An arginine, whose long side chain offers both a greasy stem and a charged tip, stands out on a helix of the target, a bacterial antibiotic biosynthesis monooxygenase. Every structure and change in binding described here is a computed prediction, with no measurement behind it.

Target: MSADTNDTGGNKSFIVIVTPRARPDKVDSARHALEAIAEPTRANPDCYEFRIFQDKNDLQSFTLIERWVSLDAVLVHGRRDYMAEYMALKDDIFETPPRGKFFHELSTARSDD

Starting binder: DEEREKLAKKFYVEFAKWLLSEGFLSEEEVEELEEAIEGMSIDDAEKVILKYMEKALKKYEEQ

A model of the two together, with the target as the first chain:
């Protein structure tokens, strides 16, 4: 069974939410490191969304919301030069291990205007 | 290049450790995966980790 037999009424995508936490003295470095991968990641046509948030009340806490065409697309992204650079420095910047969860988006009616 | 491949494999090992923390892999499975990936081409490593992740997601949905 191929992907083109799936119901296209709600686009299938692979959604990841990652919550990295910067080390206490590395908050500025963390912001820069995440910013450095944002543009190259978004330029990838297999990446539908790549959004980065920092908690207003806990500056060490970041959240990434990612939408990809497939899990394979995420693995291919992990092979890119910009991700290699990120992987080389992230253990000095972030507390480990980063956590990720996978989601599918619920079909909900938009009702408030 | 060789350094990029090592870092990509590090990315894949972190996925396996995430699966361990969620209870879908044992410590022995992660060690075996880490050793196996080290000796593989990056293309083969990608196929292996994809297989583990798909298994984990299926098991996760059954809970």
């Amino acid at each position: 069974m191929s992907a083109d037999t799936n119901d296209t009424g709600g686009n299938k995508s692979f959604i990841v939410i990652v919550t990295p936490r910067a080390r206490p003295d590395k908050v500025d470095s963390a912001r820069h490191a995440l910013e450095a991968i944002a543009e190259p990641t978004r330029a990838n046509p297999d990446c539908y969304e790549f959004r980065i948030f920092q908690d207003k009340n806990d500056l060490q806490s970041f959240t990434l919301i990612e939408r990809w065409v497939s899990l394979d697309a995420v693995l291919v992204h992990g092979r890119r030069d910009y991700m290699a650079e990120y992987m080389a420095l992230k253990d000095d910047i972030f507390e480990t291990p980063p956590r990720g969860k996978f989601f599918h988006e619920l079909s909900t009616a938009r009702s408030d205007d | 290049d060789e350094e990029r491949e090592k870092l990509a494999k590090k990315f894949y090992v972190e996925f396996a450790k995430w699966l361990l923390s969620e209870g879908f892999l044992s410590e022995e499975e992660v060690e075996e995966l880490e050793e196996a990936i080290e000796g593989m081409s990056i293309d083969d490593a990608e196929k292996v980790i994809l297989k583990y992740m798909e298994k984990a997601l299926k098991k996760y949905e059954e809970q």

That arginine is Arg79, and the binder's first and third helices meet around it. Swaps always belong to the binder, while residues numbered above 63 belong to the target, as do lower ones marked that way. Each candidate is compared with the parent, the best design so far.

## Candidate 1

Problem: Arg4, in helix 1, forms a salt bridge with Asp81, while Glu61, in helix 3, has no lasting target contact. What do Arg4→Lys and Glu61→Asp do?

Solution: Predicted affinity rises, and both swaps are kept. Lys4 only grazes Asp81, but Asp61 pairs with the target's Lys12. That bridge may help, though neither swap is tested alone.

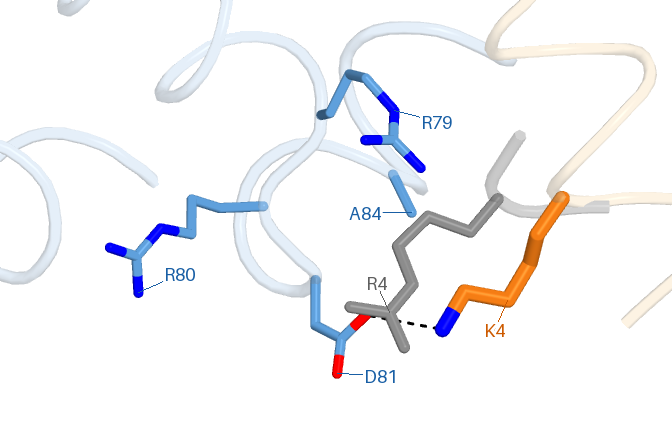
Arg4→Lys near Arg79, Asp81 and Ala84, with the old side chain gray, the new one orange and target residues blue. In every panel, a dashed line is a polar contact in that particular model; the description keeps to bonds found in a majority of the models.

## Candidate 2

Problem: Glu14, in helix 1, pairs with Lys90 but lies near the like-charged Asp91. How does Glu14→Met fare?

Solution: Predicted affinity holds about level, so the parent stays. Methionine just brushes Pro98. Losing an attraction and a repulsion together may cancel out.

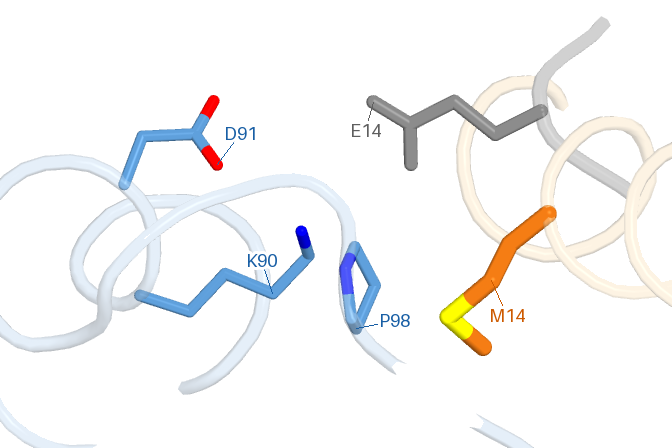
Glu14→Met near Lys90, Asp91 and Pro98.

## Candidate 3

Problem: Glu22, in helix 1, bridges to Lys101, and Ile42, in helix 3, skims Arg79. What follows from Glu22→Gln with Ile42→Ala?

Solution: Predicted affinity falls, and the pair is dropped. Gln22 rests on Lys101 without a salt bridge, and Ala42 loses touch with the target. Either loss could be responsible.

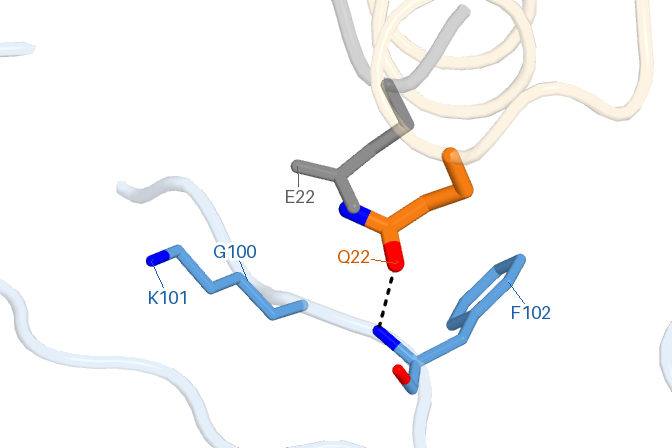
Glu22→Gln beside Gly100, Lys101 and Phe102.

## Candidate 4

Problem: Leu57, in helix 3, lies against the target's Phe14. What does Leu57→Met change?

Solution: The parent remains, with predicted affinity much the same. Methionine leans on Leu71 instead, apparently trading one hydrophobic contact for another.

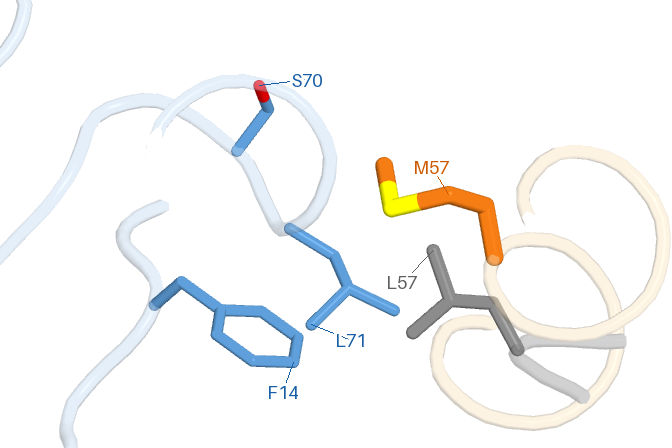
Leu57→Met with the target's Phe14, Ser70 and Leu71.

## Candidate 5

Problem: Phe11, in helix 1, sits against Leu75, Gly78, Arg79 and Met87. Met53, in helix 3, touches Leu71, Asp72 and Leu75. What happens with Phe11→Tyr and Met53→Lys?

Solution: Predicted affinity falls, and neither is kept. Tyr11 hydrogen-bonds to the Val74 backbone, and Lys53 pairs with Asp72 but leaves Leu75. Polar groups may cost more to shield from water here than their new bonds repay.

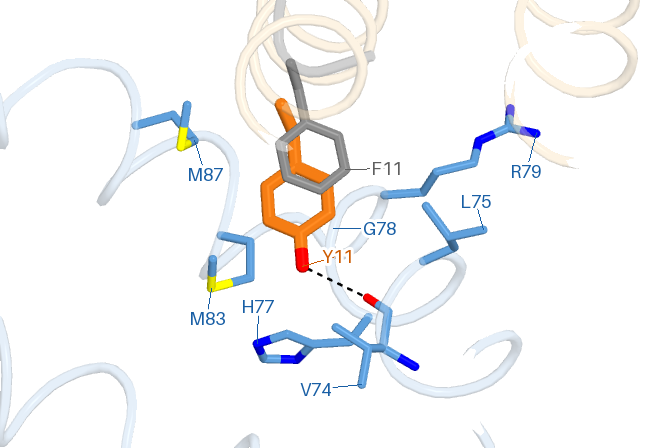
Phe11→Tyr among Val74, Leu75, Gly78 and Met87.

## Candidate 6

Problem: Ile49, in helix 3, rests on Leu75. What comes of Ile49→Trp?

Solution: Predicted affinity falls sharply, and the swap is discarded. The binder can no longer be placed reliably on the target. The large indole ring probably lacks room.

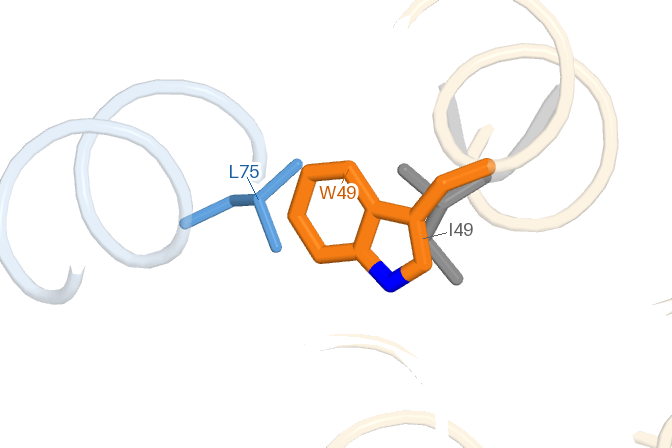
Ile49→Trp beside Leu75, overlaid on the parent's pose.

## Candidate 7

Problem: Trp18, in helix 1, covers Arg99, Gly100, Phe102 and the target's Val16, and hydrogen-bonds to the Gly100 backbone. How does Trp18→Ile compare?

Solution: Predicted affinity rises, making this the parent. Isoleucine gives up the hydrogen bond but fits along Pro98, Arg99, Gly100 and Phe102. Further along the helix, binder Leu7 regains Ala84 and Met87, suggesting that the smaller side chain lets the helix settle.

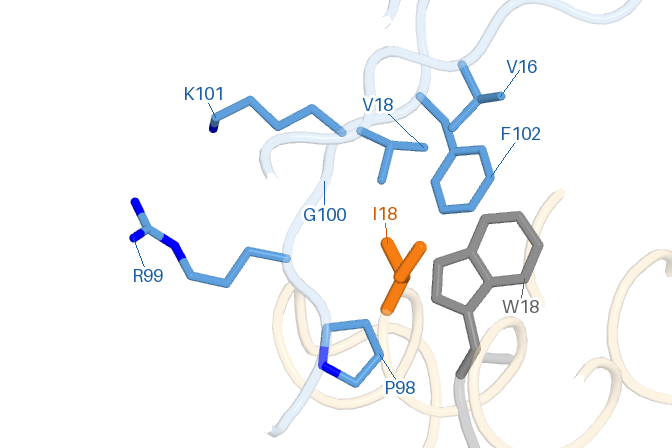
Trp18→Ile against Pro98, Arg99, Gly100 and Phe102.

## Candidate 8

Problem: Glu46, in helix 3, touches Leu75 and bridges to Arg79, with the acidic Asp72 close by. What does Glu46→His bring?

Solution: The swap is carried forward, as predicted affinity rises. Histidine hydrogen-bonds to Asp72 and Arg79 and lies against Leu75 and Val76. Able to both donate and accept hydrogen bonds, it likely suits these oppositely charged neighbors while removing a repulsion.

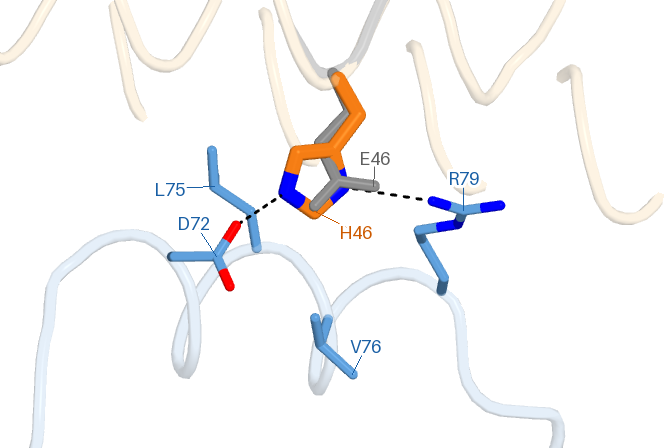
Glu46→His with Asp72, Leu75, Val76 and Arg79.

## Candidate 9

Problem: Glu14 pairs with Lys90 near Asp91, Ile49 touches Leu75, and Met53 touches Leu71. What is the effect of Glu14→Asp, Ile49→Thr and Met53→Leu?

Solution: Predicted affinity rises, and all three join the parent. Asp14 keeps the same charged neighbors and adds contact with Met87 and Pro98, while Thr49 and Leu53 retain their partners. Closer packing may contribute, but no one swap can claim the gain.

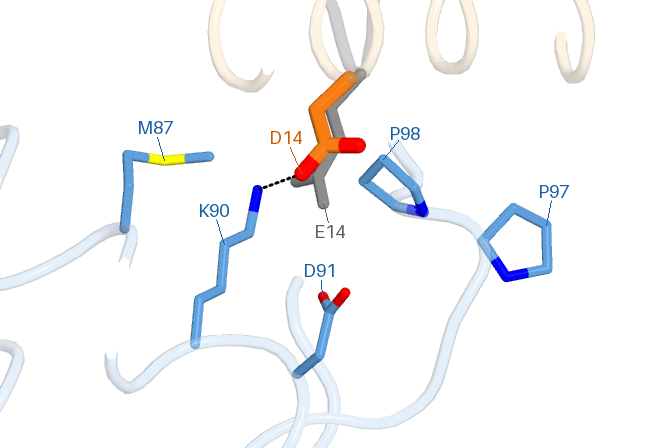
Glu14→Asp among Met87, Lys90, Asp91 and Pro98.

## Candidate 10

Problem: Leu7, in helix 1, touches Ala84, Met87 and Ala88. Ile18 spans Pro98 to Gly100 plus Phe102, and Leu57 meets the target's Phe14 and Phe102. What about Leu7→Val, Ile18→Leu and Leu57→Lys?

Solution: Predicted affinity falls, so the parent stands. Val7 loses Ala88, Leu18 loses Gly100, and Lys57 leaves both aromatic rings for Leu71. Thinner hydrophobic packing is a plausible cause.

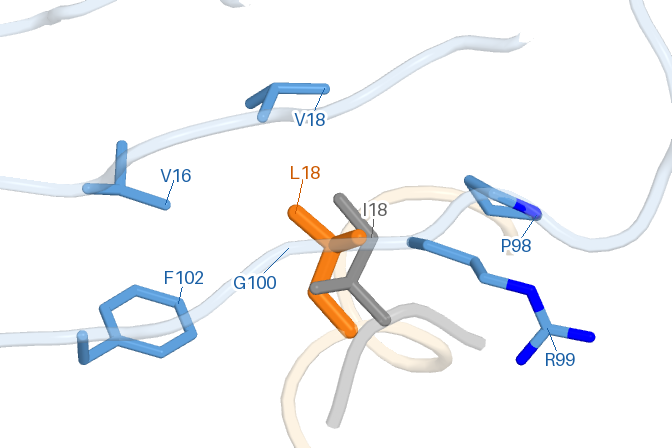
Ile18→Leu near Pro98, Arg99, Gly100 and Phe102.

## Candidate 11

Problem: Phe24, in a binder loop, rests on Phe102, and Thr49 on Leu75. Where do Phe24→Trp and Thr49→Ile lead?

Solution: Both are set aside, since predicted affinity falls. Ile49 still touches Leu75, but Trp24 has no steady partner. The lost aromatic contact may matter, although the swaps are not separated.

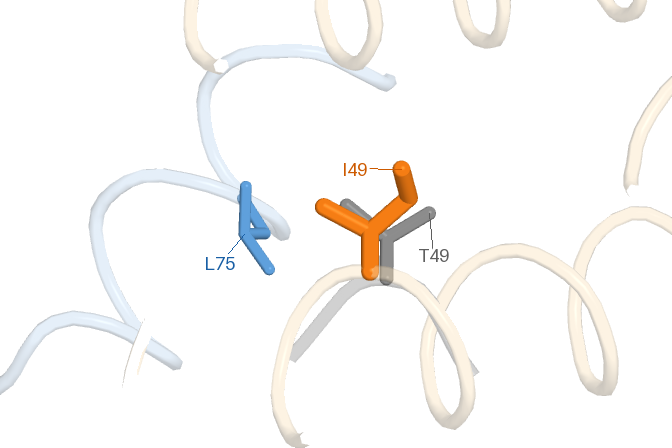
Thr49→Ile beside Leu75.

## Candidate 12

Problem: Leu25, in the same loop, makes no lasting target contact. Does Leu25→Met matter?

Solution: Predicted affinity is essentially unchanged, and leucine stays. Methionine also misses the target, which probably explains the indifference.

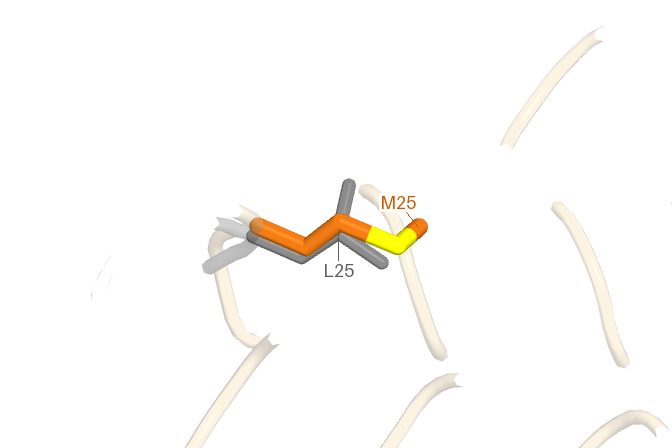
Leu25→Met, with no target residue near enough to draw.

## Candidate 13

Problem: In helix 1, Lys4 now bridges to Asp81, Asp14 bridges to Lys90, and Ser21 grazes Pro98 and Gly100. What results from Lys4→Met, Asp14→Leu and Ser21→Asn?

Solution: Predicted affinity falls steeply, and all are dropped. No dependable bound arrangement emerges. Removing two salt bridges at once may hurt, but methionine was tolerated at position 14, so losing that charge alone is an unlikely explanation.

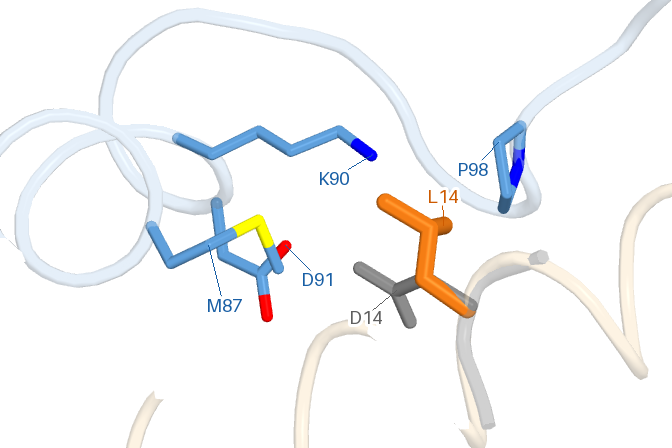
Asp14→Leu near Met87, Lys90, Asp91 and Pro98, overlaid on the parent's pose.

## Candidate 14

Problem: Lys10, in helix 1, lies on Met87 and pairs with Asp91. What does Lys10→Met do?

Solution: Little changes in predicted affinity, and lysine remains. Methionine only skims both partners, so this bridge seems to add little, perhaps because water competes for its charges.

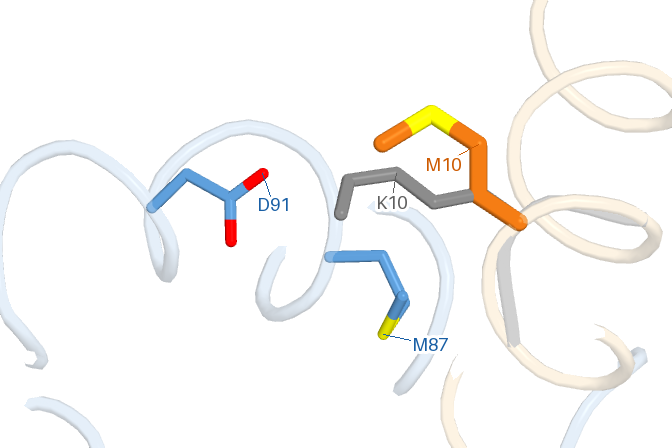
Lys10→Met beside Met87 and Asp91.

## Candidate 15

Problem: Phe11 nestles among Val74, Leu75, Gly78, Met83 and Met87, Ile18 lies along Pro98 to Gly100 and Phe102, and Ile42 touches Arg79. How do Phe11→Glu, Ile18→Glu and Ile42→Gln fare?

Solution: Predicted affinity falls a long way, leaving the parent in place. Glu11 gains a bridge to Lys90 but keeps only Met87 of its old partners. Glu18 loses Pro98 and Phe102, while Gln42 still meets Arg79. Charges probably substitute poorly on these nonpolar surfaces.

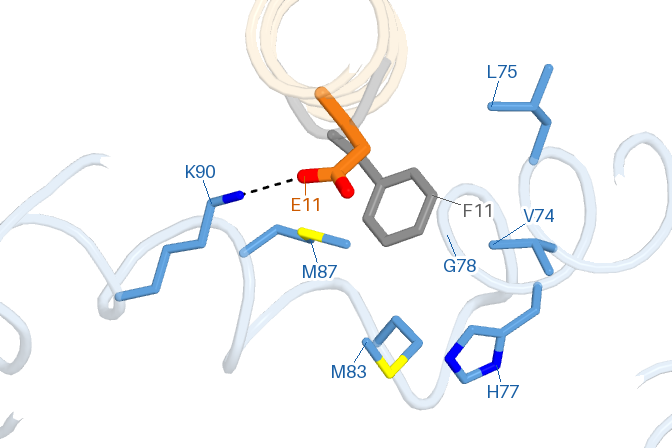
Phe11→Glu with Val74, Leu75, Met83, Met87 and Lys90.

## Candidate 16

Problem: Glu22 bridges to Lys101, Leu50 in helix 3 touches Leu71, Asp72 and Leu75, and Leu57 meets the target's Phe14 and Phe102. What follows from Glu22→Ser, Leu50→Arg and Leu57→Met?

Solution: Predicted affinity stays about even, and none is adopted. Ser22 loses its bridge, Arg50 leaves Leu71 but gains a bridge to Asp72, and Met57 keeps both rings. Gains and losses may balance.

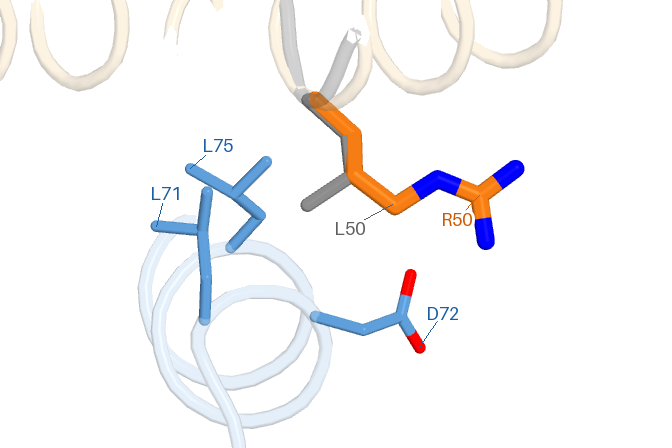
Leu50→Arg near Leu71, Asp72 and Leu75.

## Candidate 17

Problem: Ile42 rests on Arg79, and Glu54, in helix 3, brushes Leu71. What do Ile42→Arg and Glu54→Leu produce?

Solution: The parent is retained, with no clear shift in predicted affinity. Arg42 still touches Arg79 despite their like charges, and Leu54 settles against Leu71. Added packing may offset the repulsion.

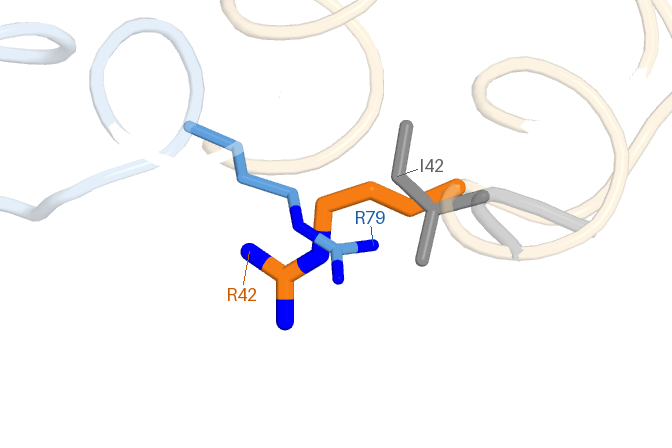
Ile42→Arg beside Arg79.

## What the target favors

The best design is candidate 9, with a confidently modelled interface and predicted affinity far above the start. It carries Arg4→Lys, Glu14→Asp, Trp18→Ile, Glu46→His, Ile49→Thr, Met53→Leu and Glu61→Asp.

Final binder: DEEKEKLAKKFYVDFAKILLSEGFLSEEEVEELEEAIEGMSIDDAHKVTLKYLEKALKKYDEQ

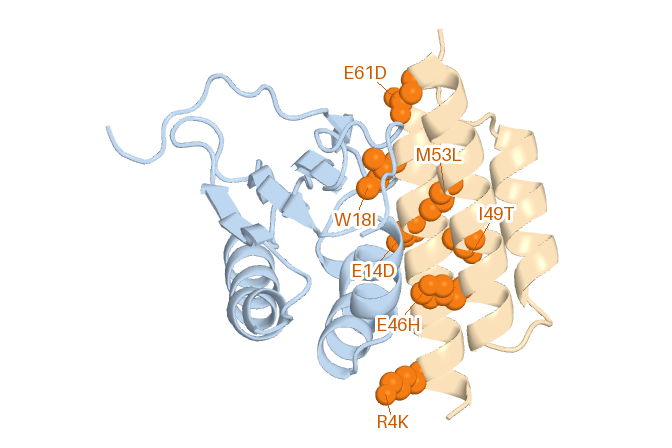
The final complex, with the target pale blue, the binder pale orange and the changed side chains as orange spheres.

The predictions favor a hydrophobic face on the binder. Leu7 and Phe11 cover the patch around Met87, Phe15, Ile18, Phe24 and Leu57 gather around Phe102, and Leu50 and Leu53 meet Leu71. The clearest single lessons are isoleucine over tryptophan at 18 and histidine over glutamate at 46, between Asp72 and Arg79.

Around that face, the binder's Lys4, Asp14, Glu22 and Asp43 complement the target's Asp81, Lys90, Lys101 and Arg79, though an individual salt bridge can be dispensable. Positions 10 and 25 tolerate methionine. The predictions argue against tryptophan at 49 and, less certainly because those swaps came in groups, against polar or charged replacements at 11, 18 and 53.